The target is a DUF2283 domain-containing protein from the Bacteroidota/Chlorobiota group.

Target sequence: MKFNYDKETDALYINFIDEPGVDSFEMAPDYIVDVDATGRVLGLEVLNVKKKFNFDSIIFNSLPVKDVQFVGQPI

Starting minibinder sequence: GPEEAEVEILDASGLASGRPILLVRINGEPPRKMTQLRLKIFVKNRKVKNADAILALIRDLKRAAAEGKDVKAVVEKFRASQ

Computed backbone of the complex, before any changes:
């Protein structure tokens, strides 16, 4: 699972599945989903992120991940 | 890995309404919708022939939408220049 923040648009993309999508739609204000042909959700784009969320910390509670990586340029 | 991908932005009218959903074509395949940021991520993570031009177009489209300018005209001008 990958998180990508775009400073220029203040948008966060959460990539659940790294596969081609066929459609995108607004499921709620500022929440856009990408789906494949079977309707499976591949990713979520959240707009106006700084007004919605506090990015000072992320708390993982019982998350079954083996590794966490911070890659690319600092945001 | 794959050869250089070709990307076209066919419609970006959603930007004018605050919905960053683009209609795109990749490698001549049937057009598909994707979010603006998803496309930006795709272009940055793949070999794309006109990557810098597509990223600049996305920036120009966002500016046009923010200024209330004709987003469709920006897309059409870019496609005519390819």

Every structure and binding outcome described here came from computation, not experiment.

The first variant carried Gln36→Trp, in the binder's first helix. The starting design could not be placed reliably on the target, so Gln36 had no known partners. The prediction for this swap read: probably a neutral change. The model remained unsure where the binder sat, and the starting design stayed the current lead. A large aromatic ring can bury plenty of surface, but one alone was apparently too little to establish an interface.

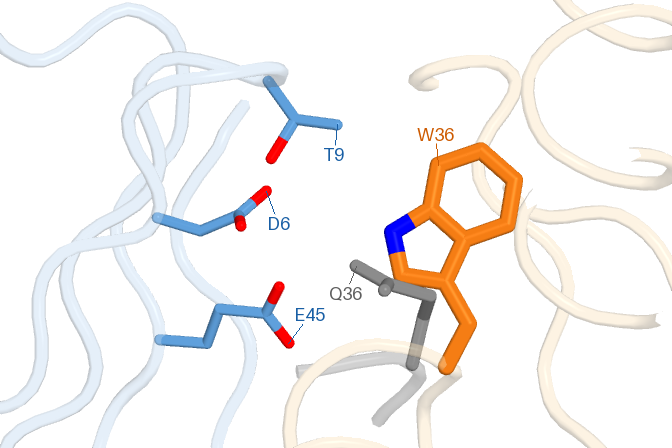
Gln36→Trp with target Asp6, Thr9 and Glu45; in the close-ups, the old side chain is gray, the new one orange and the target's residues blue. In every panel, a dashed line is a polar contact in that particular model; the description keeps to bonds found in a majority of the models.

Arg38→Phe exchanged a positive charge for a hydrophobic ring in the same helix, where the arginine likewise had no assignable contacts. Taken on its own, the swap appeared binding-neutral in the model. The binder's position was still unresolved, so the result said little about what this site preferred, and the swap was dropped.

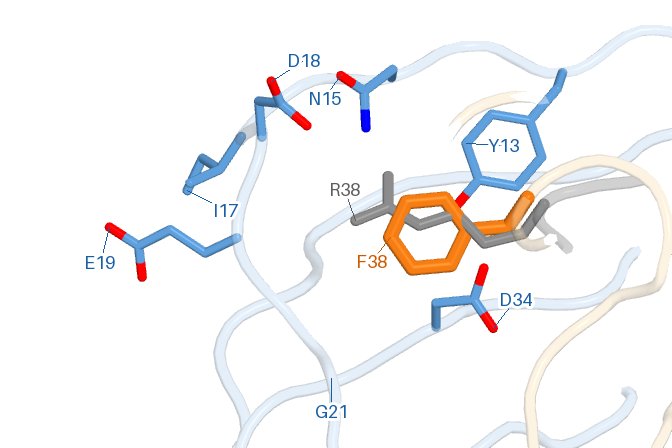
Arg38→Phe with target Tyr13, Asn15, Asp34 and nearby residues.

Gln36→Asn + Leu37→Met shortened an amide side chain and made its hydrophobic neighbor more flexible. Neither original helix residue had dependable partners. The double mutant was predicted to bind about as avidly as the current lead. These conservative swaps left the placement as uncertain as before, and neither was kept.

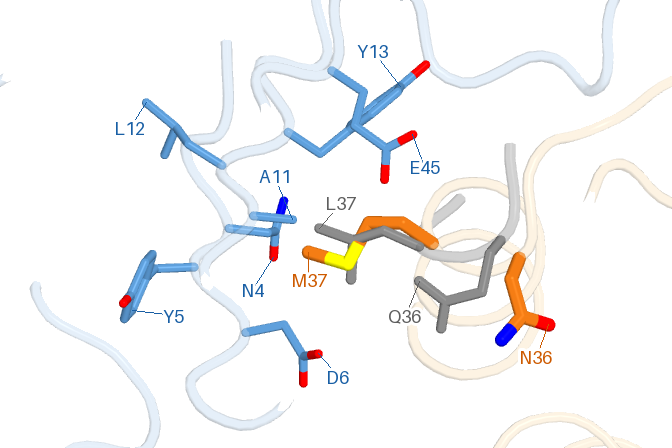
Gln36→Asn + Leu37→Met with target Asn4, Asp6, Ala11, Tyr13 and Glu45 among the residues drawn.

Met34→Asn put a short polar residue into the binder's third strand, replacing a methionine whose contacts were also unknown. The swap was expected to weaken binding and was set aside. With neither design docked convincingly, no contact could explain the difference. Asparagine is a poor strand former, however, and may have suited the binder's own fold less well.

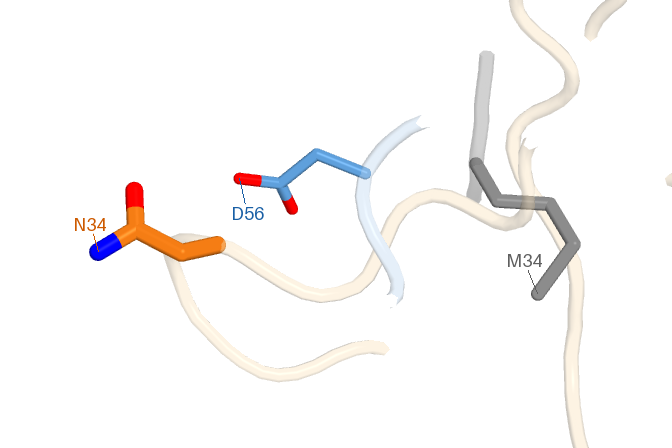
Met34→Asn with target Asp56, the old binder laid onto the new pose.

Lys33→Arg + Lys44→Leu replaced a lysine in the third strand and another in the first helix, neither with established partners. With both swaps in place, predicted binding rose sharply, and this variant became the current lead.

The binder now had a well-defined position. Its Arg33 formed a salt bridge with target Asp23 and hydrogen-bonded to target Ser24, including a backbone-to-backbone bond of the kind that pairs neighboring strands. Binder Leu44 rested against target Ile75. Both made chemical sense: arginine's guanidinium group can engage a carboxylate while donating further hydrogen bonds, and leucine offers isoleucine a nonpolar partner. Because the swaps arrived together, the gain could not be assigned to either alone.

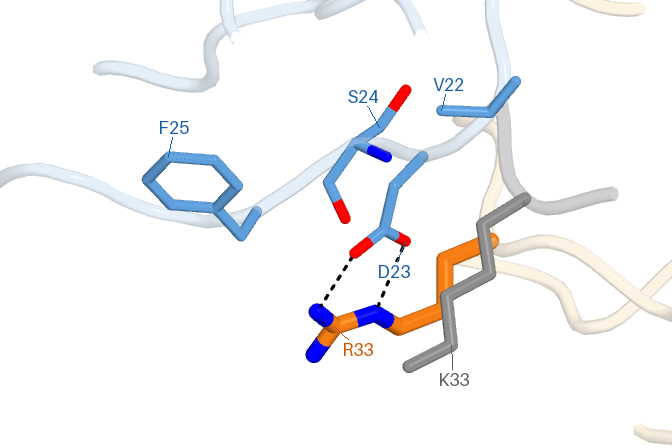
Lys33→Arg with target Val22, Asp23, Ser24 and Phe25.

Arg33→Asn then altered the strand residue that bridged to target Asp23 and bonded with Ser24. By the model's reckoning, this variant was a far weaker binder than the current lead, which kept its arginine. The complex lost its defined arrangement even though binder Leu44 was still present. Asparagine can form hydrogen bonds, but it probably lacked the reach and charge needed to hold this stretch of the target.

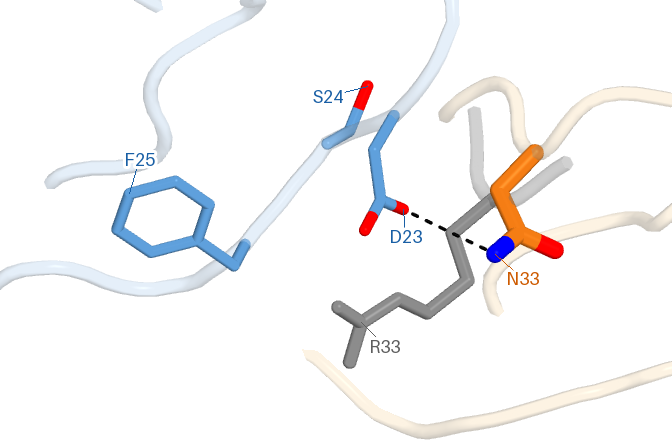
Arg33→Asn with target Asp23, Ser24 and Phe25.

Arg32→Glu reversed the charge one position earlier in the strand. Binder Arg32 had lain along target Gly21 and Val22, hydrogen-bonding to the Gly21 backbone. The computed verdict: probably a much worse binder. The model could no longer settle on a placement, and the swap was discarded. Glutamate cannot donate a side-chain hydrogen bond to a backbone carbonyl, and its negative charge was likely unwelcome near target Asp23 and Asp34.

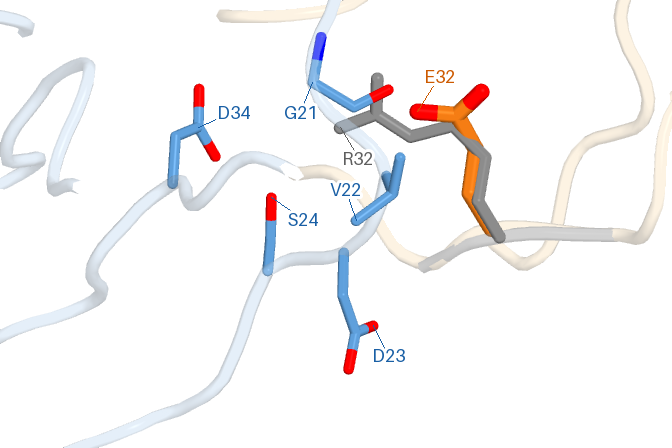
Arg32→Glu with target Gly21 through Ser24 and Asp34, the variant laid onto the earlier design's pose.

Arg38→Tyr returned to the first helix. In the current lead, binder Arg38 leaned against target Tyr13 and Asp34, with a hydrogen bond to the former and a salt bridge to the latter. Considered alone, the swap appeared to disfavor binding in the prediction, so it was not adopted.

The tyrosine still touched target Tyr13 but reproduced neither polar interaction. Binder Leu44 also parted from target Ile75, while binder Pro20 and Ile21 picked up contacts with target Ile32 and Phe25, respectively. The missing salt bridge was a plausible cost. Phenylalanine had seemed harmless here earlier, but that design had no settled interface to disturb.

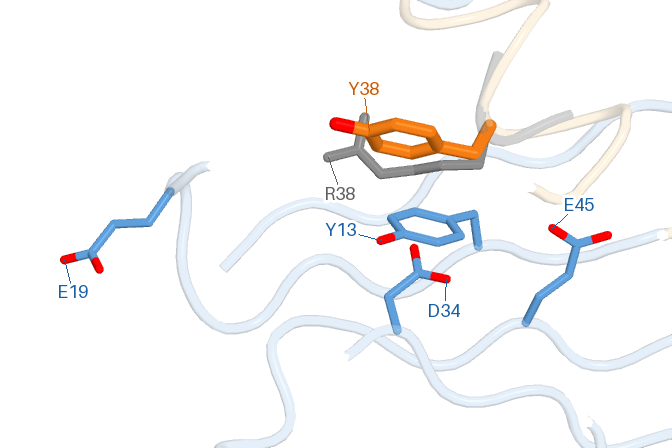
Arg38→Tyr with target Tyr13, Glu19, Asp34 and Glu45.

Met34→Ile changed a binder strand residue that only grazed target Ser24. The mutant was predicted to bind more avidly than the current lead, and it took over that role.

Isoleucine made no more of Ser24 than methionine had, and the differences lay nearby. Binder Arg32 gained contact with target Asp23 and a salt bridge to Asp34, and binder Arg38 hydrogen-bonded to the backbone of target Pro20. Isoleucine's branched side chain favors strand geometry, so it may have steadied the segment presenting Arg32 and Arg33. That reading also fitted the poorer prediction for asparagine at this position.

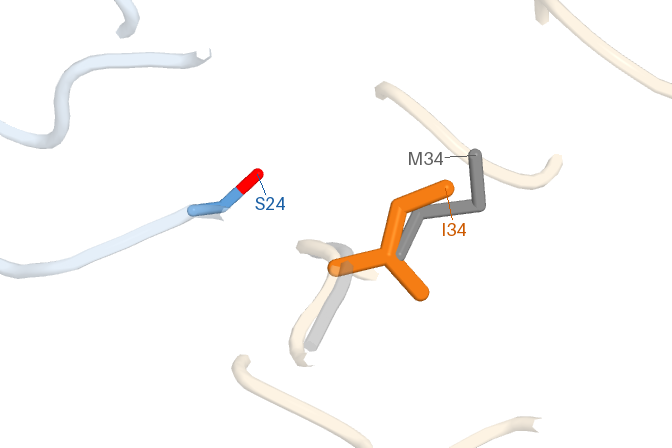
Met34→Ile with target Ser24.

Arg46→Lys preserved the positive charge in a binder loop, where the arginine rested on target Pro20. The swap was expected to leave binding essentially as it was, and the current lead stood. The lysine merely brushed target Asp18. Binder Arg32 lost its contact with target Asp23, and hydrogen bonds from binder Arg33 to Asp23 and from Arg38 to target Pro20 disappeared. These particular contacts, like the loop's own, seemed to matter little.

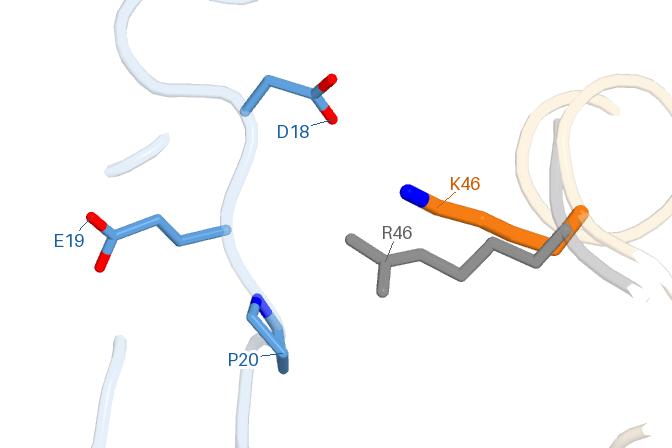
Arg46→Lys with target Asp18, Glu19 and Pro20.

Arg32→Glu was tried again, now alongside Ile34. Here binder Arg32 hydrogen-bonded to the backbone of target Pro20 and Gly21 and to Ser24, lay against Val22 and Asp23, and formed a salt bridge with Asp34. Once glutamate was introduced, binding was expected to fall far below that of the current lead. No reliable complex emerged, and Arg32 stayed. The isoleucine evidently could not make up for placing an acid where the target offered carbonyls and carboxylates.

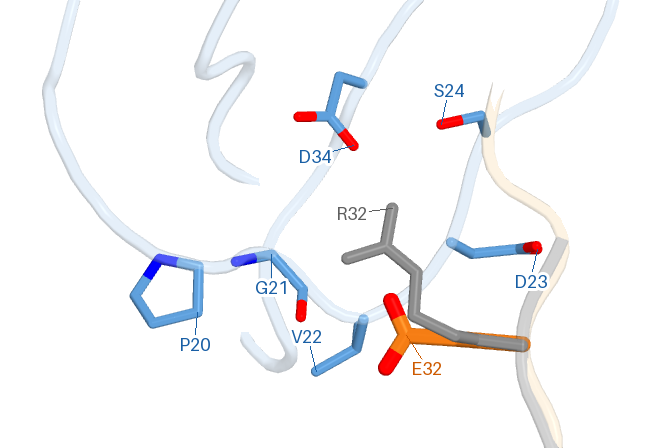
Arg32→Glu with target Pro20 through Ser24 and Asp34, the variant laid onto the earlier design's pose.

Lys62→Asn removed a charge from the binder's second helix. The lysine had formed salt bridges with target Asp6 and Glu8 and touched Thr9. In the model's estimation, the variant was a stronger binder, and it became the current lead.

Asn62 kept only the Thr9 contact, while binder Gln36 gained a hydrogen bond to that same threonine. The contacts that had vanished with Arg46→Lys vanished here too. This tally did not readily explain the gain. Exposed salt bridges often contribute little because water competes for both charges, and the shorter side chain may have let the target's loop settle closer to Gln36.

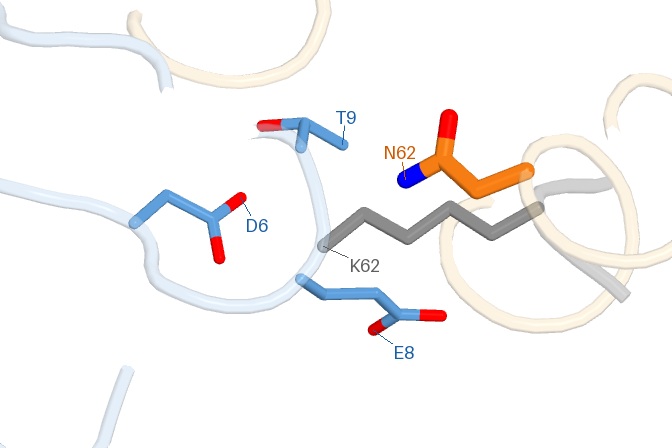
Lys62→Asn with target Asp6, Glu8 and Thr9.

Arg33→Trp put a bulky ring in place of the binder arginine that paired with target Asp23 and hydrogen-bonded to the Ser24 backbone. The model's assessment: probably a far worse binder, leaving the current lead unchanged.

Tryptophan preserved the backbone pairing with Ser24, but the salt bridge was gone. Contacts also shifted elsewhere. Binder Leu15 met target Glu26 and Ile32, and binder Ala16 bonded to Glu26, while binder Arg19, Pro20 and Ile21 lost their respective contacts with target Glu26, Leu47 and Ile32. Together with the asparagine result, this suggested that position 33 needed a long, positive side chain in addition to a well-placed backbone.

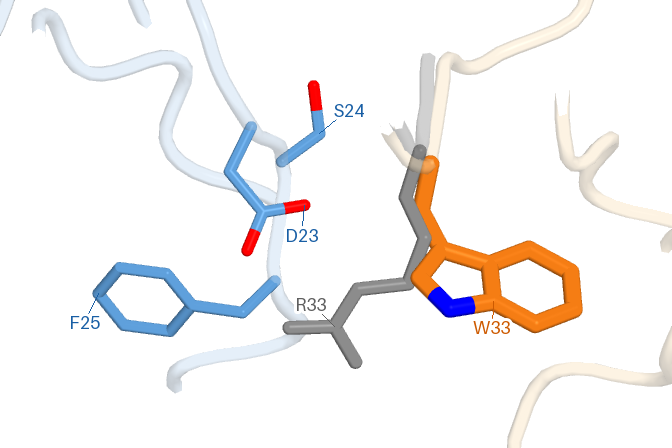
Arg33→Trp with target Asp23, Ser24 and Phe25.

Arg32→Lys kept the charge but changed the group carrying it. Binder Arg32 had been touching target Gly21 and Val22, hydrogen-bonding to the Gly21 backbone and Ser24, and bridging to Asp34. By itself, the swap appeared to disfavor binding strongly in the model, and it was rejected.

Lysine retained the Gly21 hydrogen bond and the Val22 contact but engaged neither Ser24 nor Asp34. Binder Gln36 and Asn62 both lost target Thr9, although binder Lys40 found target Glu8 and Arg33 added a bond to Ser24. Charge alone was apparently insufficient. Arginine's broad, flat tip can donate hydrogen bonds to more widely spaced partners than lysine's compact amino group can.

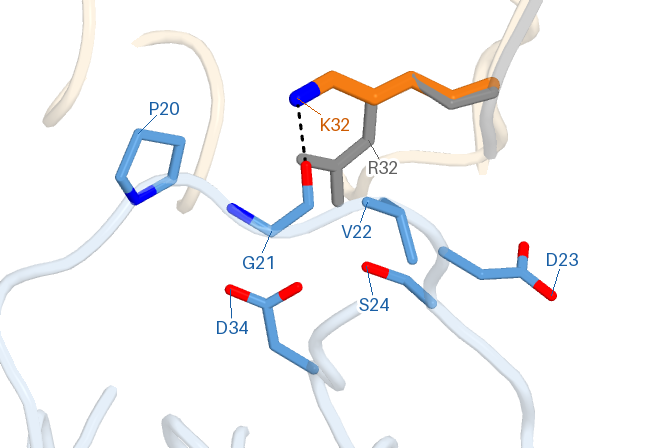
Arg32→Lys with target Pro20 through Ser24 and Asp34.

Arg19→Tyr + Arg32→His replaced arginines in the binder's second and third strands. Arg19 had formed a salt bridge with target Glu26, and Arg32 had linked target Gly21, Val22, Ser24 and Asp34. The double mutant was predicted to bind less avidly than the current lead and was not carried forward.

Tyr19 lay against Glu26, His32 touched only Val22, and binder Lys40 gained a salt bridge to target Glu8. Histidine, shorter and mostly uncharged, was the natural suspect given the other results at position 32, but this variant could not separate the two swaps.

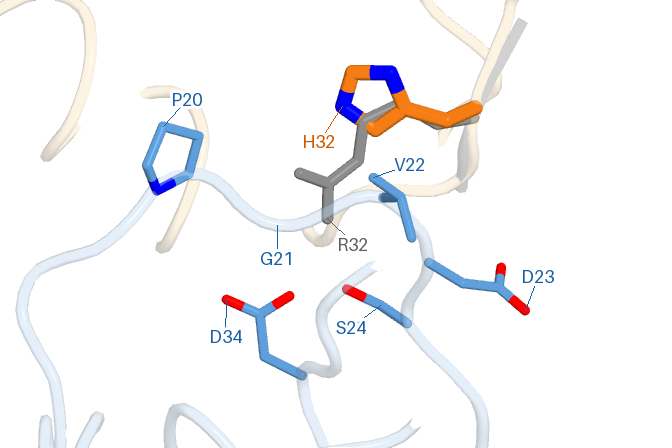
Arg32→His with target Pro20 through Ser24 and Asp34.

Arg19→Tyr was then made alone, again replacing the binder's salt-bridge partner for target Glu26. This swap was expected to improve binding, and the variant became the current lead.

This time the tyrosine lay against target Thr9, Ala11, Glu45 and Leu47, with a hydrogen bond to Glu45. Binder Leu15, Arg32 and Arg38 gained contacts with target Ile32, Asp23 and Asp34, respectively. Binder Pro20 and Ile21 left target Leu47 and Ile32, and Arg33 gave up a bond to the Ser24 backbone. Tyrosine probably suited this mixed patch because its ring covered nonpolar surface while its hydroxyl satisfied an acid. The comparison also pointed to His32 as the liability in the double mutant, where Tyr19 had sat differently.

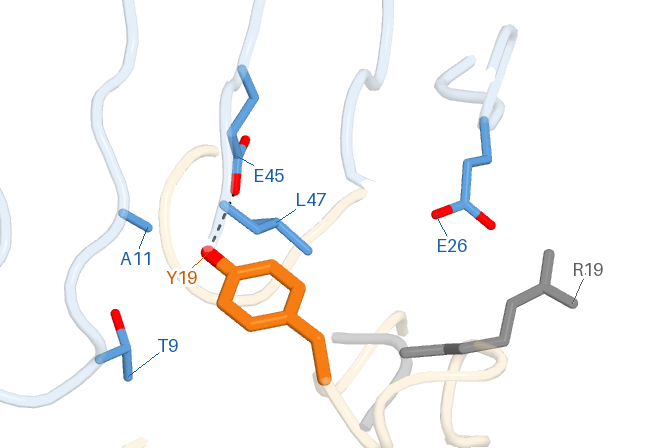
Arg19→Tyr with target Thr9, Ala11, Glu26, Glu45 and Leu47.

That variant was the best overall, combining Arg19→Tyr + Lys33→Arg + Met34→Ile + Lys44→Leu + Lys62→Asn. It had a confidently modelled interface and was predicted to bind far better than the starting design.

Final sequence: GPEEAEVEILDASGLASGYPILLVRINGEPPRRITQLRLKIFVLNRKVKNADAILALIRDLNRAAAEGKDVKAVVEKFRASQ

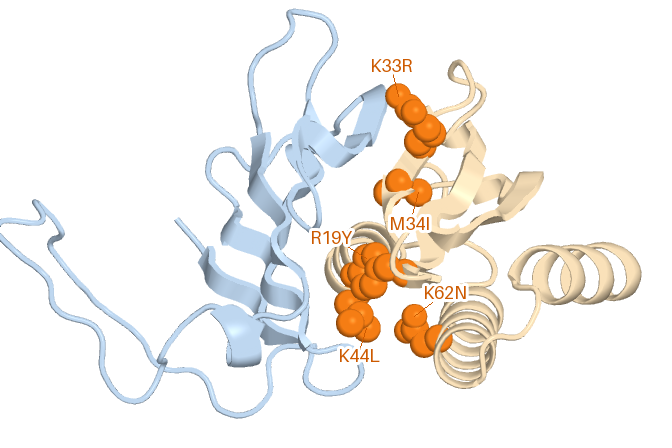
The whole final complex, with the target pale blue, the binder pale orange and the side chains that differ from the start as orange spheres.

For this target, the predictions favored a binder strand paired with the backbone at target Ser24 and carrying adjacent arginines: Arg32 for target Gly21, Ser24 and Asp34, and Arg33 for target Asp23. They also favored a strand-forming isoleucine at binder position 34, arginine at 38 for target Tyr13 and Asp34, tyrosine at 19 for the patch around target Ala11, Glu45 and Leu47, and asparagine over lysine at 62.

The remaining modelled contacts were less directly tested. Hydrophobic binder residues Leu37 and Ile41 flanked target Tyr13, Leu15 met target Ile32, and Leu44 met target Ile75. Among the binder's polar residues, Thr35 bonded to target Glu45, Gln36 to target Asp6 and Thr9, and Lys40 to Asp6.

The predictions argued against replacing binder Arg32 or Arg33, even with lysine at 32, and against tyrosine at 38 or asparagine at 34. They did not reward every salt bridge, since those from binder positions 19 and 62 were given up with a computed gain. They favored arginine where it could join a salt bridge to hydrogen bonds with neighboring target residues.